# Designing a minibinder for bacterial cytidine deaminase

Target, bacterial cytidine deaminase: MDLILFEAAKAARKNAYVPYSHFAVGAAVRAKDGRVFTGCNIENASYGLTVCAERNAIFAAVKEGVRDFETLLVTADTEGPVSPCGACRQVMAEFGISHIELTNLKGLSQCVSLEELLPYGFTLKEKE

Starting binder: SLKEVMLAIWRALVRTEREIGRLENRLAILRRQRRAAGDSGDAERLDAEMRRVRRRLRRLRRRLARLEAEYDRLFAIYQAMQ

Predicted complex (target, then binder):
Amino acid sequence: MDLILFEAAKAARKNAYVPYSHFAVGAAVRAKDGRVFTGCNIENASYGLTVCAERNAIFAAVKEGVRDFETLLVTADTEGPVSPCGACRQVMAEFGISHIELTNLKGLSQCVSLEELLPYGFTLKEKE
Amino acid sequence: SLKEVMLAIWRALVRTEREIGRLENRLAILRRQRRAAGDSGDAERLDAEMRRVRRRLRRLRRRLARLEAEYDRLFAIYQAMQ
């Protein structure tokens, strides 16, 4: 488990905006250049406008010009390691984030690969 | 009240998405175990478990779609009442 990402994700989780579910999630992503970006979930009364912690962390990095990622870690107050939301799996695929650490606040950790989560990942990109 | 019903559905949406995510993660773990098992005695057991998880995921995804549609309908009604 990446302890720097874990502590960063826990810290970000404290800022979650979750007035409806009260289920706060934190995430941290490490760019291949070493920078760390964080996110928390932000709920909206219009359910579809809710943004998960993982997407917020990725978008914070992308806003700063990051395109290549090493590891994404997510954490929440759950009995076992928290699972990523469905929408964020496709966003992870878009940016090639293949190393995912699922954790809880107690430090239980499970590493999964993107290929394991999305065995038939989708892209519209051309290689050239 | 309408708001109370909408909040209950809002929370049901989150619970349903969390269960879908939990099962998708379980399926990811099962895929790893299945690859490690090769053609061992565990292969049939793991394949059966993966089939059960996939069936439940299909049901939950349909439930999620119904809850999303109902929430959107109630949200439009609430806004029209303003």

All structures and mutation effects described here are computed, not measured.

## Around target Tyr20, Tyr47 and Glu116

How do R11Y and E17H alter the starting binder's interaction with the target? The predicted interaction is greatly diminished. Binder Arg11 originally hydrogen-bonds to the backbone of target Tyr20, while binder Glu17 lies against target Tyr47 and hydrogen-bonds to it. The mutant cannot be placed reliably, so its contacts are unknown. The starting binder remains the parent, the best design so far, on which each new one is built.

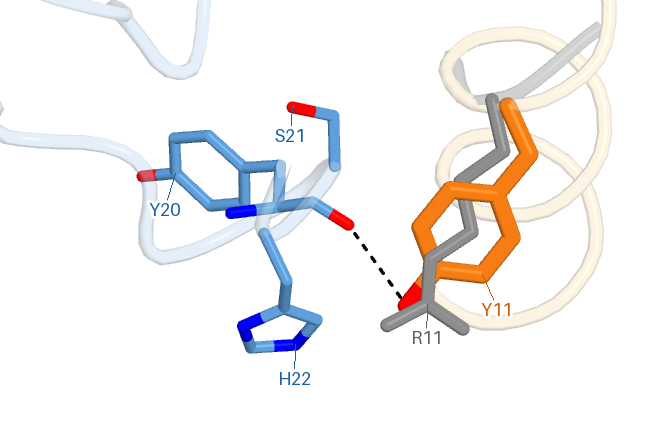
R11Y near target Tyr20, Ser21 and His22, with the old side chain gray, the new one orange and target residues blue. Dashes in these pictures mark polar contacts in a single prediction; the description keeps to bonds found in a majority of the models.

Do R11H and R18K compromise binding? Yes, predicted binding is severely compromised. The mutations replace the binder arginines that meet target Tyr20 and Phe23. With no dependable model of the new complex, neither can be singled out.

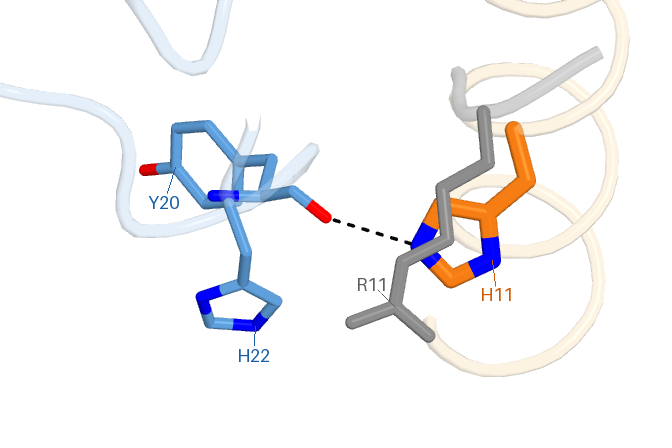
R11H beside target Tyr20 and His22.

If the budget covers only improved binders, does L13M with R32L qualify? It doesn't; predicted binding goes down. Binder Met13 rests on target Tyr47 as leucine does. Binder Leu32 touches target Glu116 but cannot reproduce arginine's salt bridge to it or its hydrogen bond to the target Cys111 backbone, a plausible source of the decline.

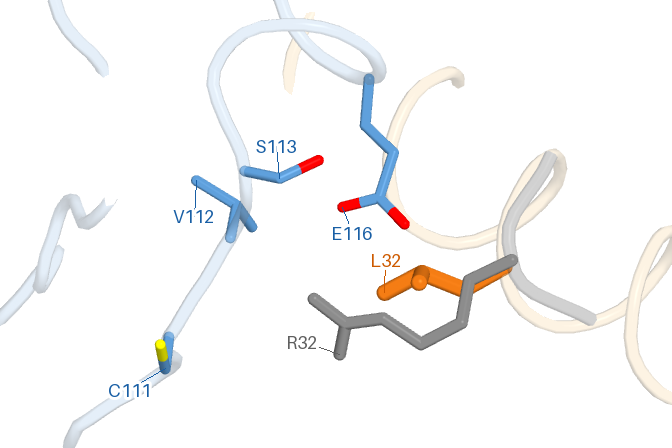
R32L near target Cys111 and Glu116.

Tighter or looser binding after L7I and L13A? Much looser, by prediction. The parent's Leu7 and Leu13 lie against target Tyr20 and Tyr47, respectively. Reshaping one and shortening the other may reduce hydrophobic contact with those rings, but the mutant's placement is too uncertain to tell.

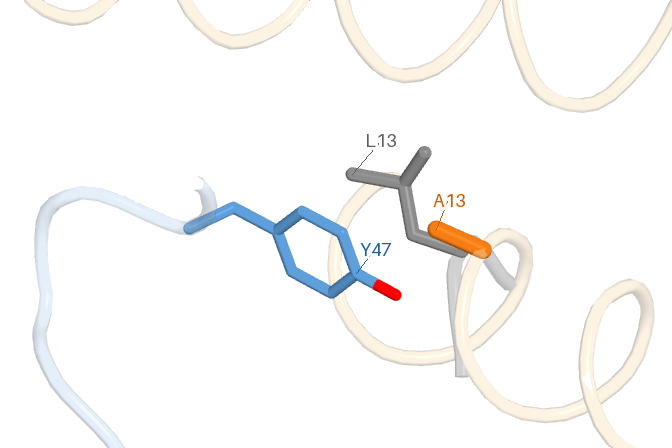
L13A beside target Tyr47.

Imagine a design differing from the parent only by L13V and E17D. How would its affinity compare? Its expected affinity is far lower. Binder Val13 still meets target Tyr47, but Asp17 loses glutamate's packing and hydrogen bond there and only grazes target Cys85 and Gly86. Aspartate keeps the charge but may lack the reach.

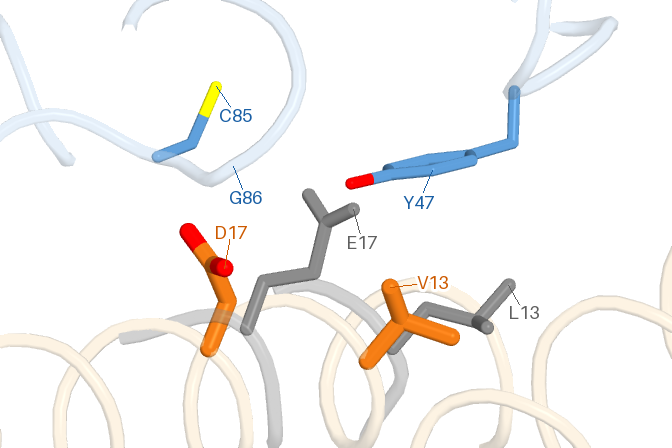
E17D and L13V with target Tyr47, Cys85 and Gly86.

Does the design with R32M and F75Y lose affinity? Yes, predicted affinity is lost. Binder Tyr75 preserves the contact with target Ser46. Binder Met32, like leucine earlier, touches target Glu116 without arginine's salt bridge or backbone hydrogen bond, again suggesting that nonpolar contact is a poor substitute.

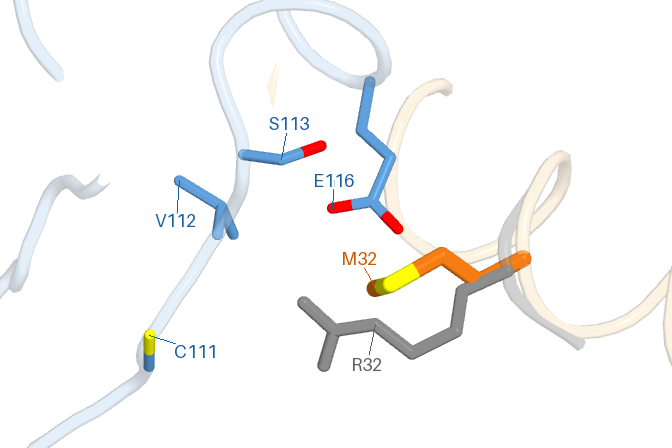
R32M near target Cys111 and Glu116.

What do E24F and R32A do to the interaction? It is sharply diminished in the prediction. Binder Phe24 lies against target Arg89 and Pro119 but forfeits the salt bridge to Arg89, and binder Ala32 makes no lasting contact. Binder Glu17 also lets go of target Tyr47, and binder Ala28 of target Leu117, so the damage may have several sources.

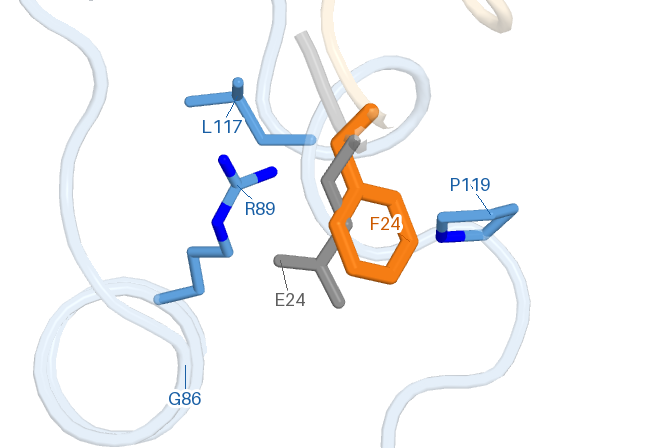
E24F near target Arg89, Leu117 and Pro119.

## The target loops bearing Tyr20 and Ser46

Is binding compromised by W10Y and F75E? No, predicted binding is about the same. Binder Tyr10 keeps most of tryptophan's contacts, including the hydrogen bond to the target Asn44 backbone, while trading target Ser21 for Ala45 and adding a bond to Thr50. Binder Glu75, on the second helix, hydrogen-bonds to target Ser46. Another aromatic ring seems acceptable at position 10, but without a gain the parent stays.

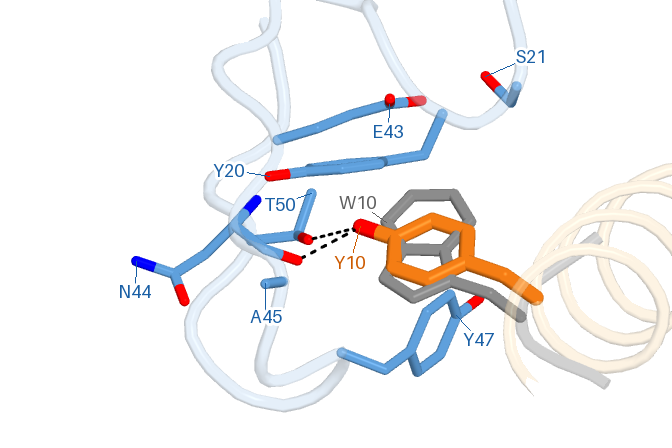
W10Y among target Tyr20, Asn44, Tyr47 and Thr50.

Would E17R with Y71F earn a place in a budget reserved for improvements? It wouldn't; computed binding falls. Binder Arg17 keeps both kinds of contact with target Tyr47 despite the reversed charge. Binder Phe71 lacks the hydroxyl that bonds to the target Ala45 backbone. That loss may matter, although binder Trp10 picks up a bond to the same residue.

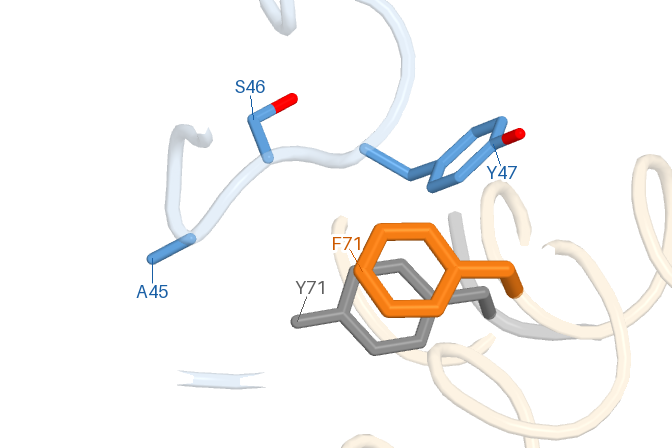
Y71F beside target Ala45, Ser46 and Tyr47.

Is binding tighter or looser with R11H and I29L? Looser, as modelled. Binder His11 keeps the hydrogen bond to the target Tyr20 backbone, and binder Leu29 still leans on target Gln110. The contacts do not explain the drop.

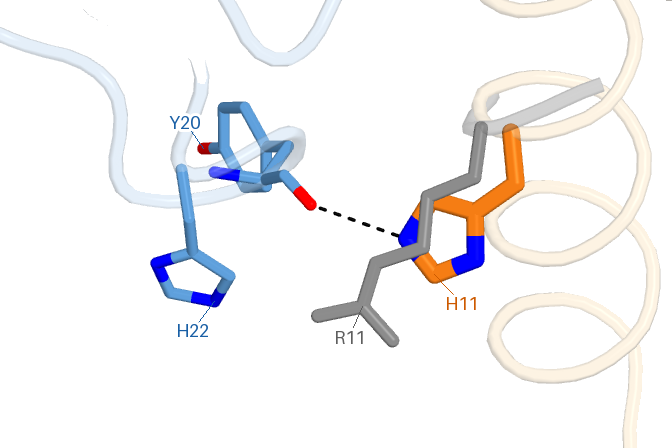
R11H with target Tyr20 and His22.

## Around target Ser83, Gln110 and Phe23

Suppose only L13M and N25T separate a design from the parent. How does its affinity compare? Its predicted affinity is higher. Binder Met13 stays against target Tyr47, while binder position 25 switches its hydrogen bond from target Gln110 to Ser83. Threonine's compact side chain and hydroxyl may suit that loop. Met13 also appears in an earlier, weaker design, but neither mutation is tested alone. Both enter the new parent.

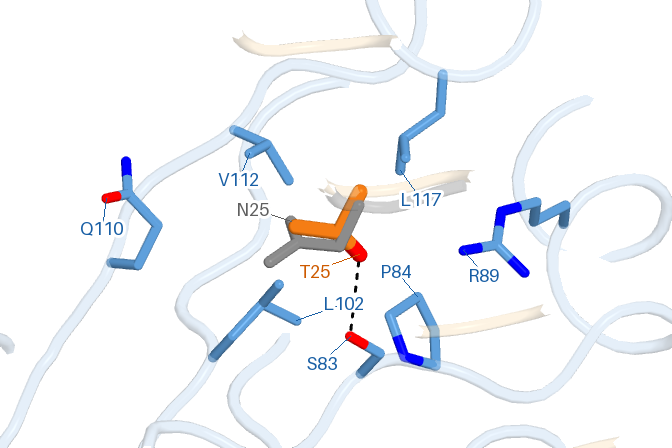
N25T near target Ser83, Arg89 and Gln110.

Is affinity lost with M13A and T25N? Yes, a great deal of predicted affinity is lost. Binder Asn25 returns from target Ser83 to Gln110. Binder Ala13 still touches target Tyr47, but binder Glu17 no longer lies against that ring. Every design with alanine or valine at position 13 fares badly, suggesting that a longer side chain helps.

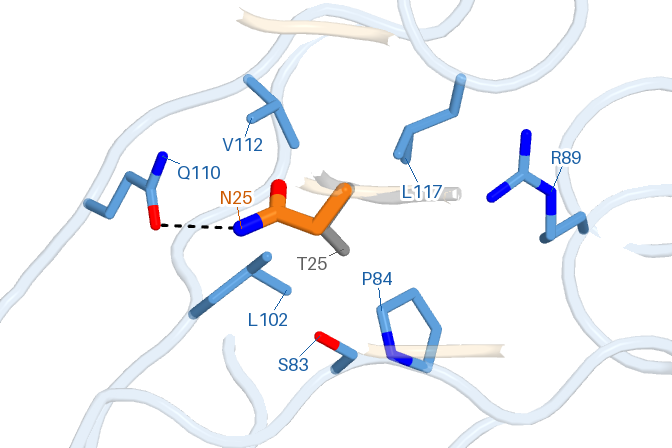
T25N near target Ser83 and Gln110.

How does the interaction change with G21N and I29L? The modelled interaction is enhanced. Binder Gly21 offers only backbone hydrogen bonds, to target Ser83 and Arg89. Asparagine keeps the latter and settles against target Ser83, Pro84 and Cys85, perhaps filling space that glycine leaves empty. Binder Leu29 stays on target Gln110. Although binder Glu24 loses its salt bridge to target Arg89, this design becomes the parent.

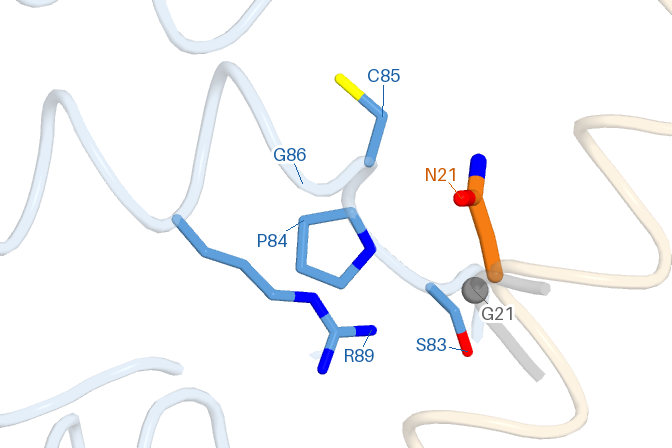
G21N with target Ser83, Pro84, Cys85 and Arg89.

Do V14F and E24D compromise binding? They don't; they are predicted to strengthen it. Binder Phe14 keeps valine's contact with target Ser21 and also reaches Phe23. Binder position 24 only brushes target Arg89 before and after, so the added aromatic contact is the likelier explanation. Both mutations carry forward.

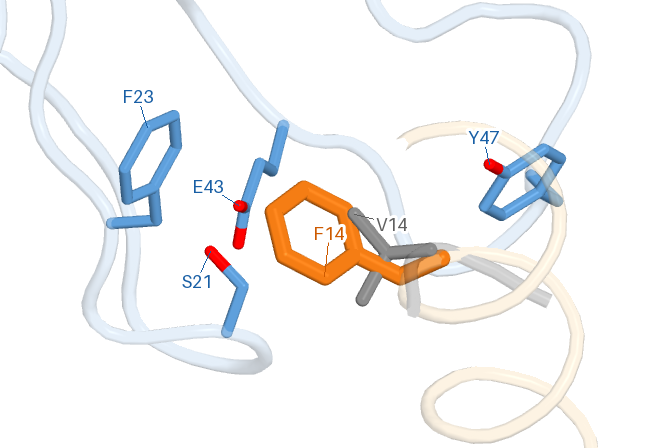
V14F near target Ser21 and Phe23.

## The target segment from Ser83 to Arg89

With funds only for stronger binders, does N21S with L29V make the cut? It doesn't; expected binding goes down. Binder Ser21 retains target Ser83 and Arg89 but gives up Pro84 and Cys85, and binder Val29 scarcely reaches target Gln110. Both shorter side chains appear to leave useful surface uncovered.

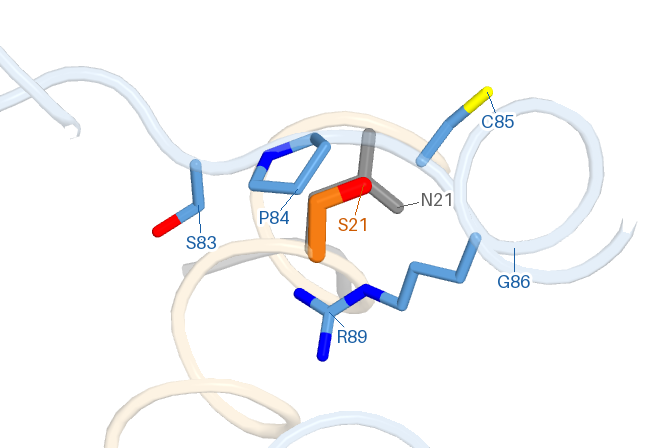
N21S beside target Ser83, Pro84 and Cys85.

Tighter or looser after R11Y and N21Y? Predicted binding is looser. Binder Tyr11 exchanges the hydrogen bond to target Tyr20 for contact with Ser21. Binder Tyr21 lies along target Pro84, Cys85 and Gly86, losing Ser83 and the backbone bond to Arg89. The rings' packing may not repay the two lost hydrogen bonds.

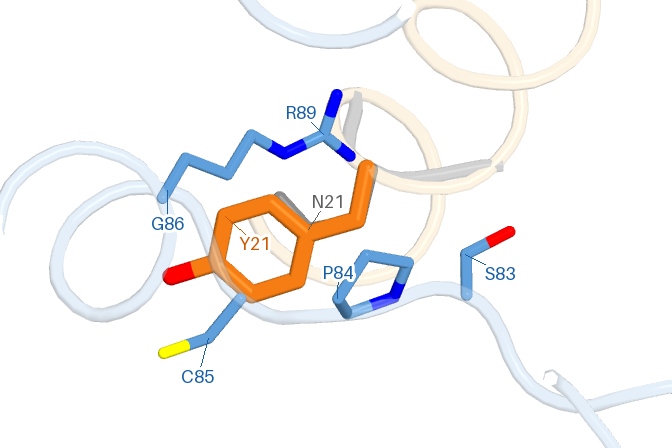
N21Y with target Pro84, Cys85, Gly86 and Arg89.

Picture the parent with just M13Q and N21H added. How would its affinity compare? Its computed affinity is lower. Binder Gln13 still meets target Tyr47, though it is more polar than methionine. Binder His21 loses contact with target Ser83 but gains a hydrogen bond to the Gly86 backbone. These contacts reveal no clear cause.

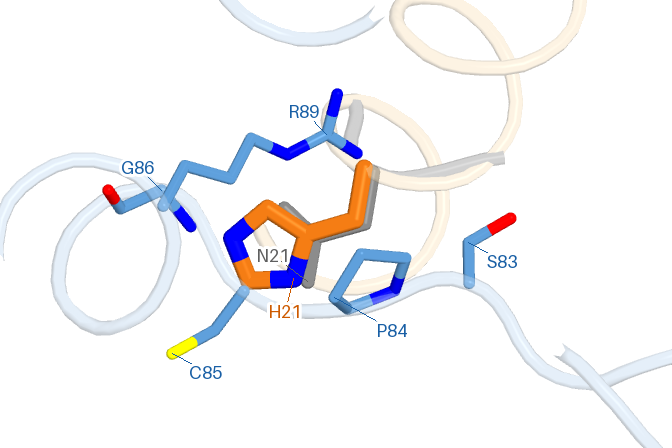
N21H near target Ser83, Gly86 and Arg89.

Does the design carrying R11Q and N21D lose affinity? No, predicted affinity is roughly preserved. Binder Gln11 maintains the hydrogen bond to the target Tyr20 backbone, suggesting that a positive charge is not essential there. Binder Asp21, close to asparagine in shape, loses target Ser83 but keeps Pro84, Cys85 and the backbone bond to Arg89. The parent is retained.

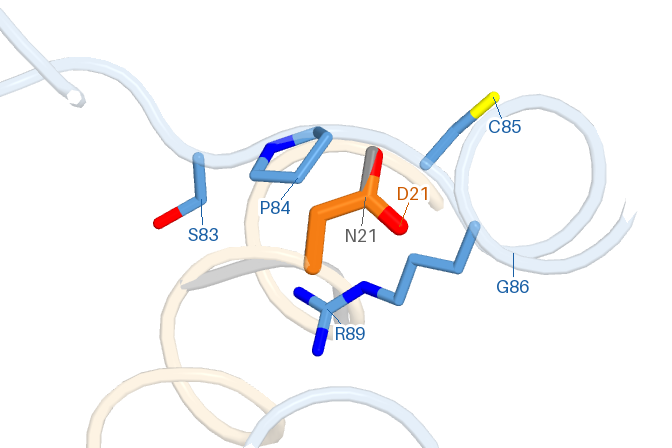
N21D beside target Pro84, Cys85 and Arg89.

## The whole interface

The best design carries L13M, V14F, G21N, E24D, N25T and I29L. It is predicted to bind far better than the starting binder, through a confidently modelled interface.

Final binder: SLKEVMLAIWRAMFRTEREINRLDTRLALLRRQRRAAGDSGDAERLDAEMRRVRRRLRRLRRRLARLEAEYDRLFAIYQAMQ

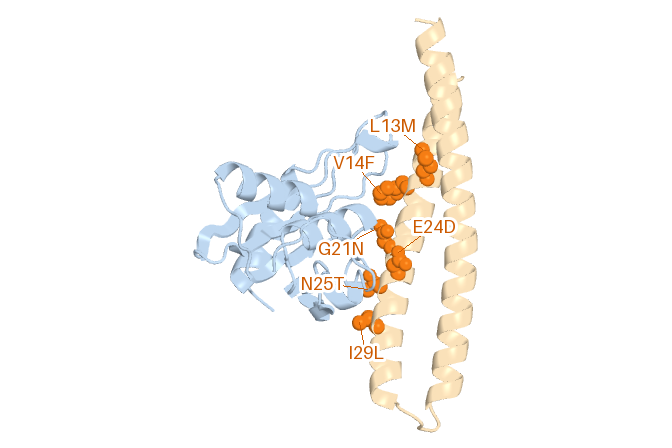
The final complex, with the target pale blue, the binder pale orange and side chains that differ from the start as orange spheres.

The first helix carries nearly all of the binder's interface. Because the mutations come in pairs, preferences at single positions remain inferences.

Against target Tyr20, Phe23 and Tyr47, the predictions favor substantial nonpolar side chains: binder Leu7, an aromatic residue at 10, methionine or leucine at 13, and phenylalanine at 14. Around these, the best design keeps binder Arg18 against target Phe23, along with hydrogen bonds from binder Arg11, Glu17 and Tyr71 to target Tyr20, Tyr47 and Ala45, respectively. Glutamine also appears acceptable at binder position 11.

Along target Ser83 to Arg89, the predictions favor asparagine or the similarly sized aspartate at binder position 21, and threonine at 25. The salt bridge from binder position 24 seems dispensable once Asn21 is present. Farther along, binder Leu29 covers target Gln110, and binder Arg32 and Arg35 pair with target Glu116.

The predictions argue against short side chains at binder positions 13, 17 and 29, serine or rings at 21, tyrosine or histidine at 11, nonpolar replacements for Arg32, and removing the hydroxyl of Tyr71.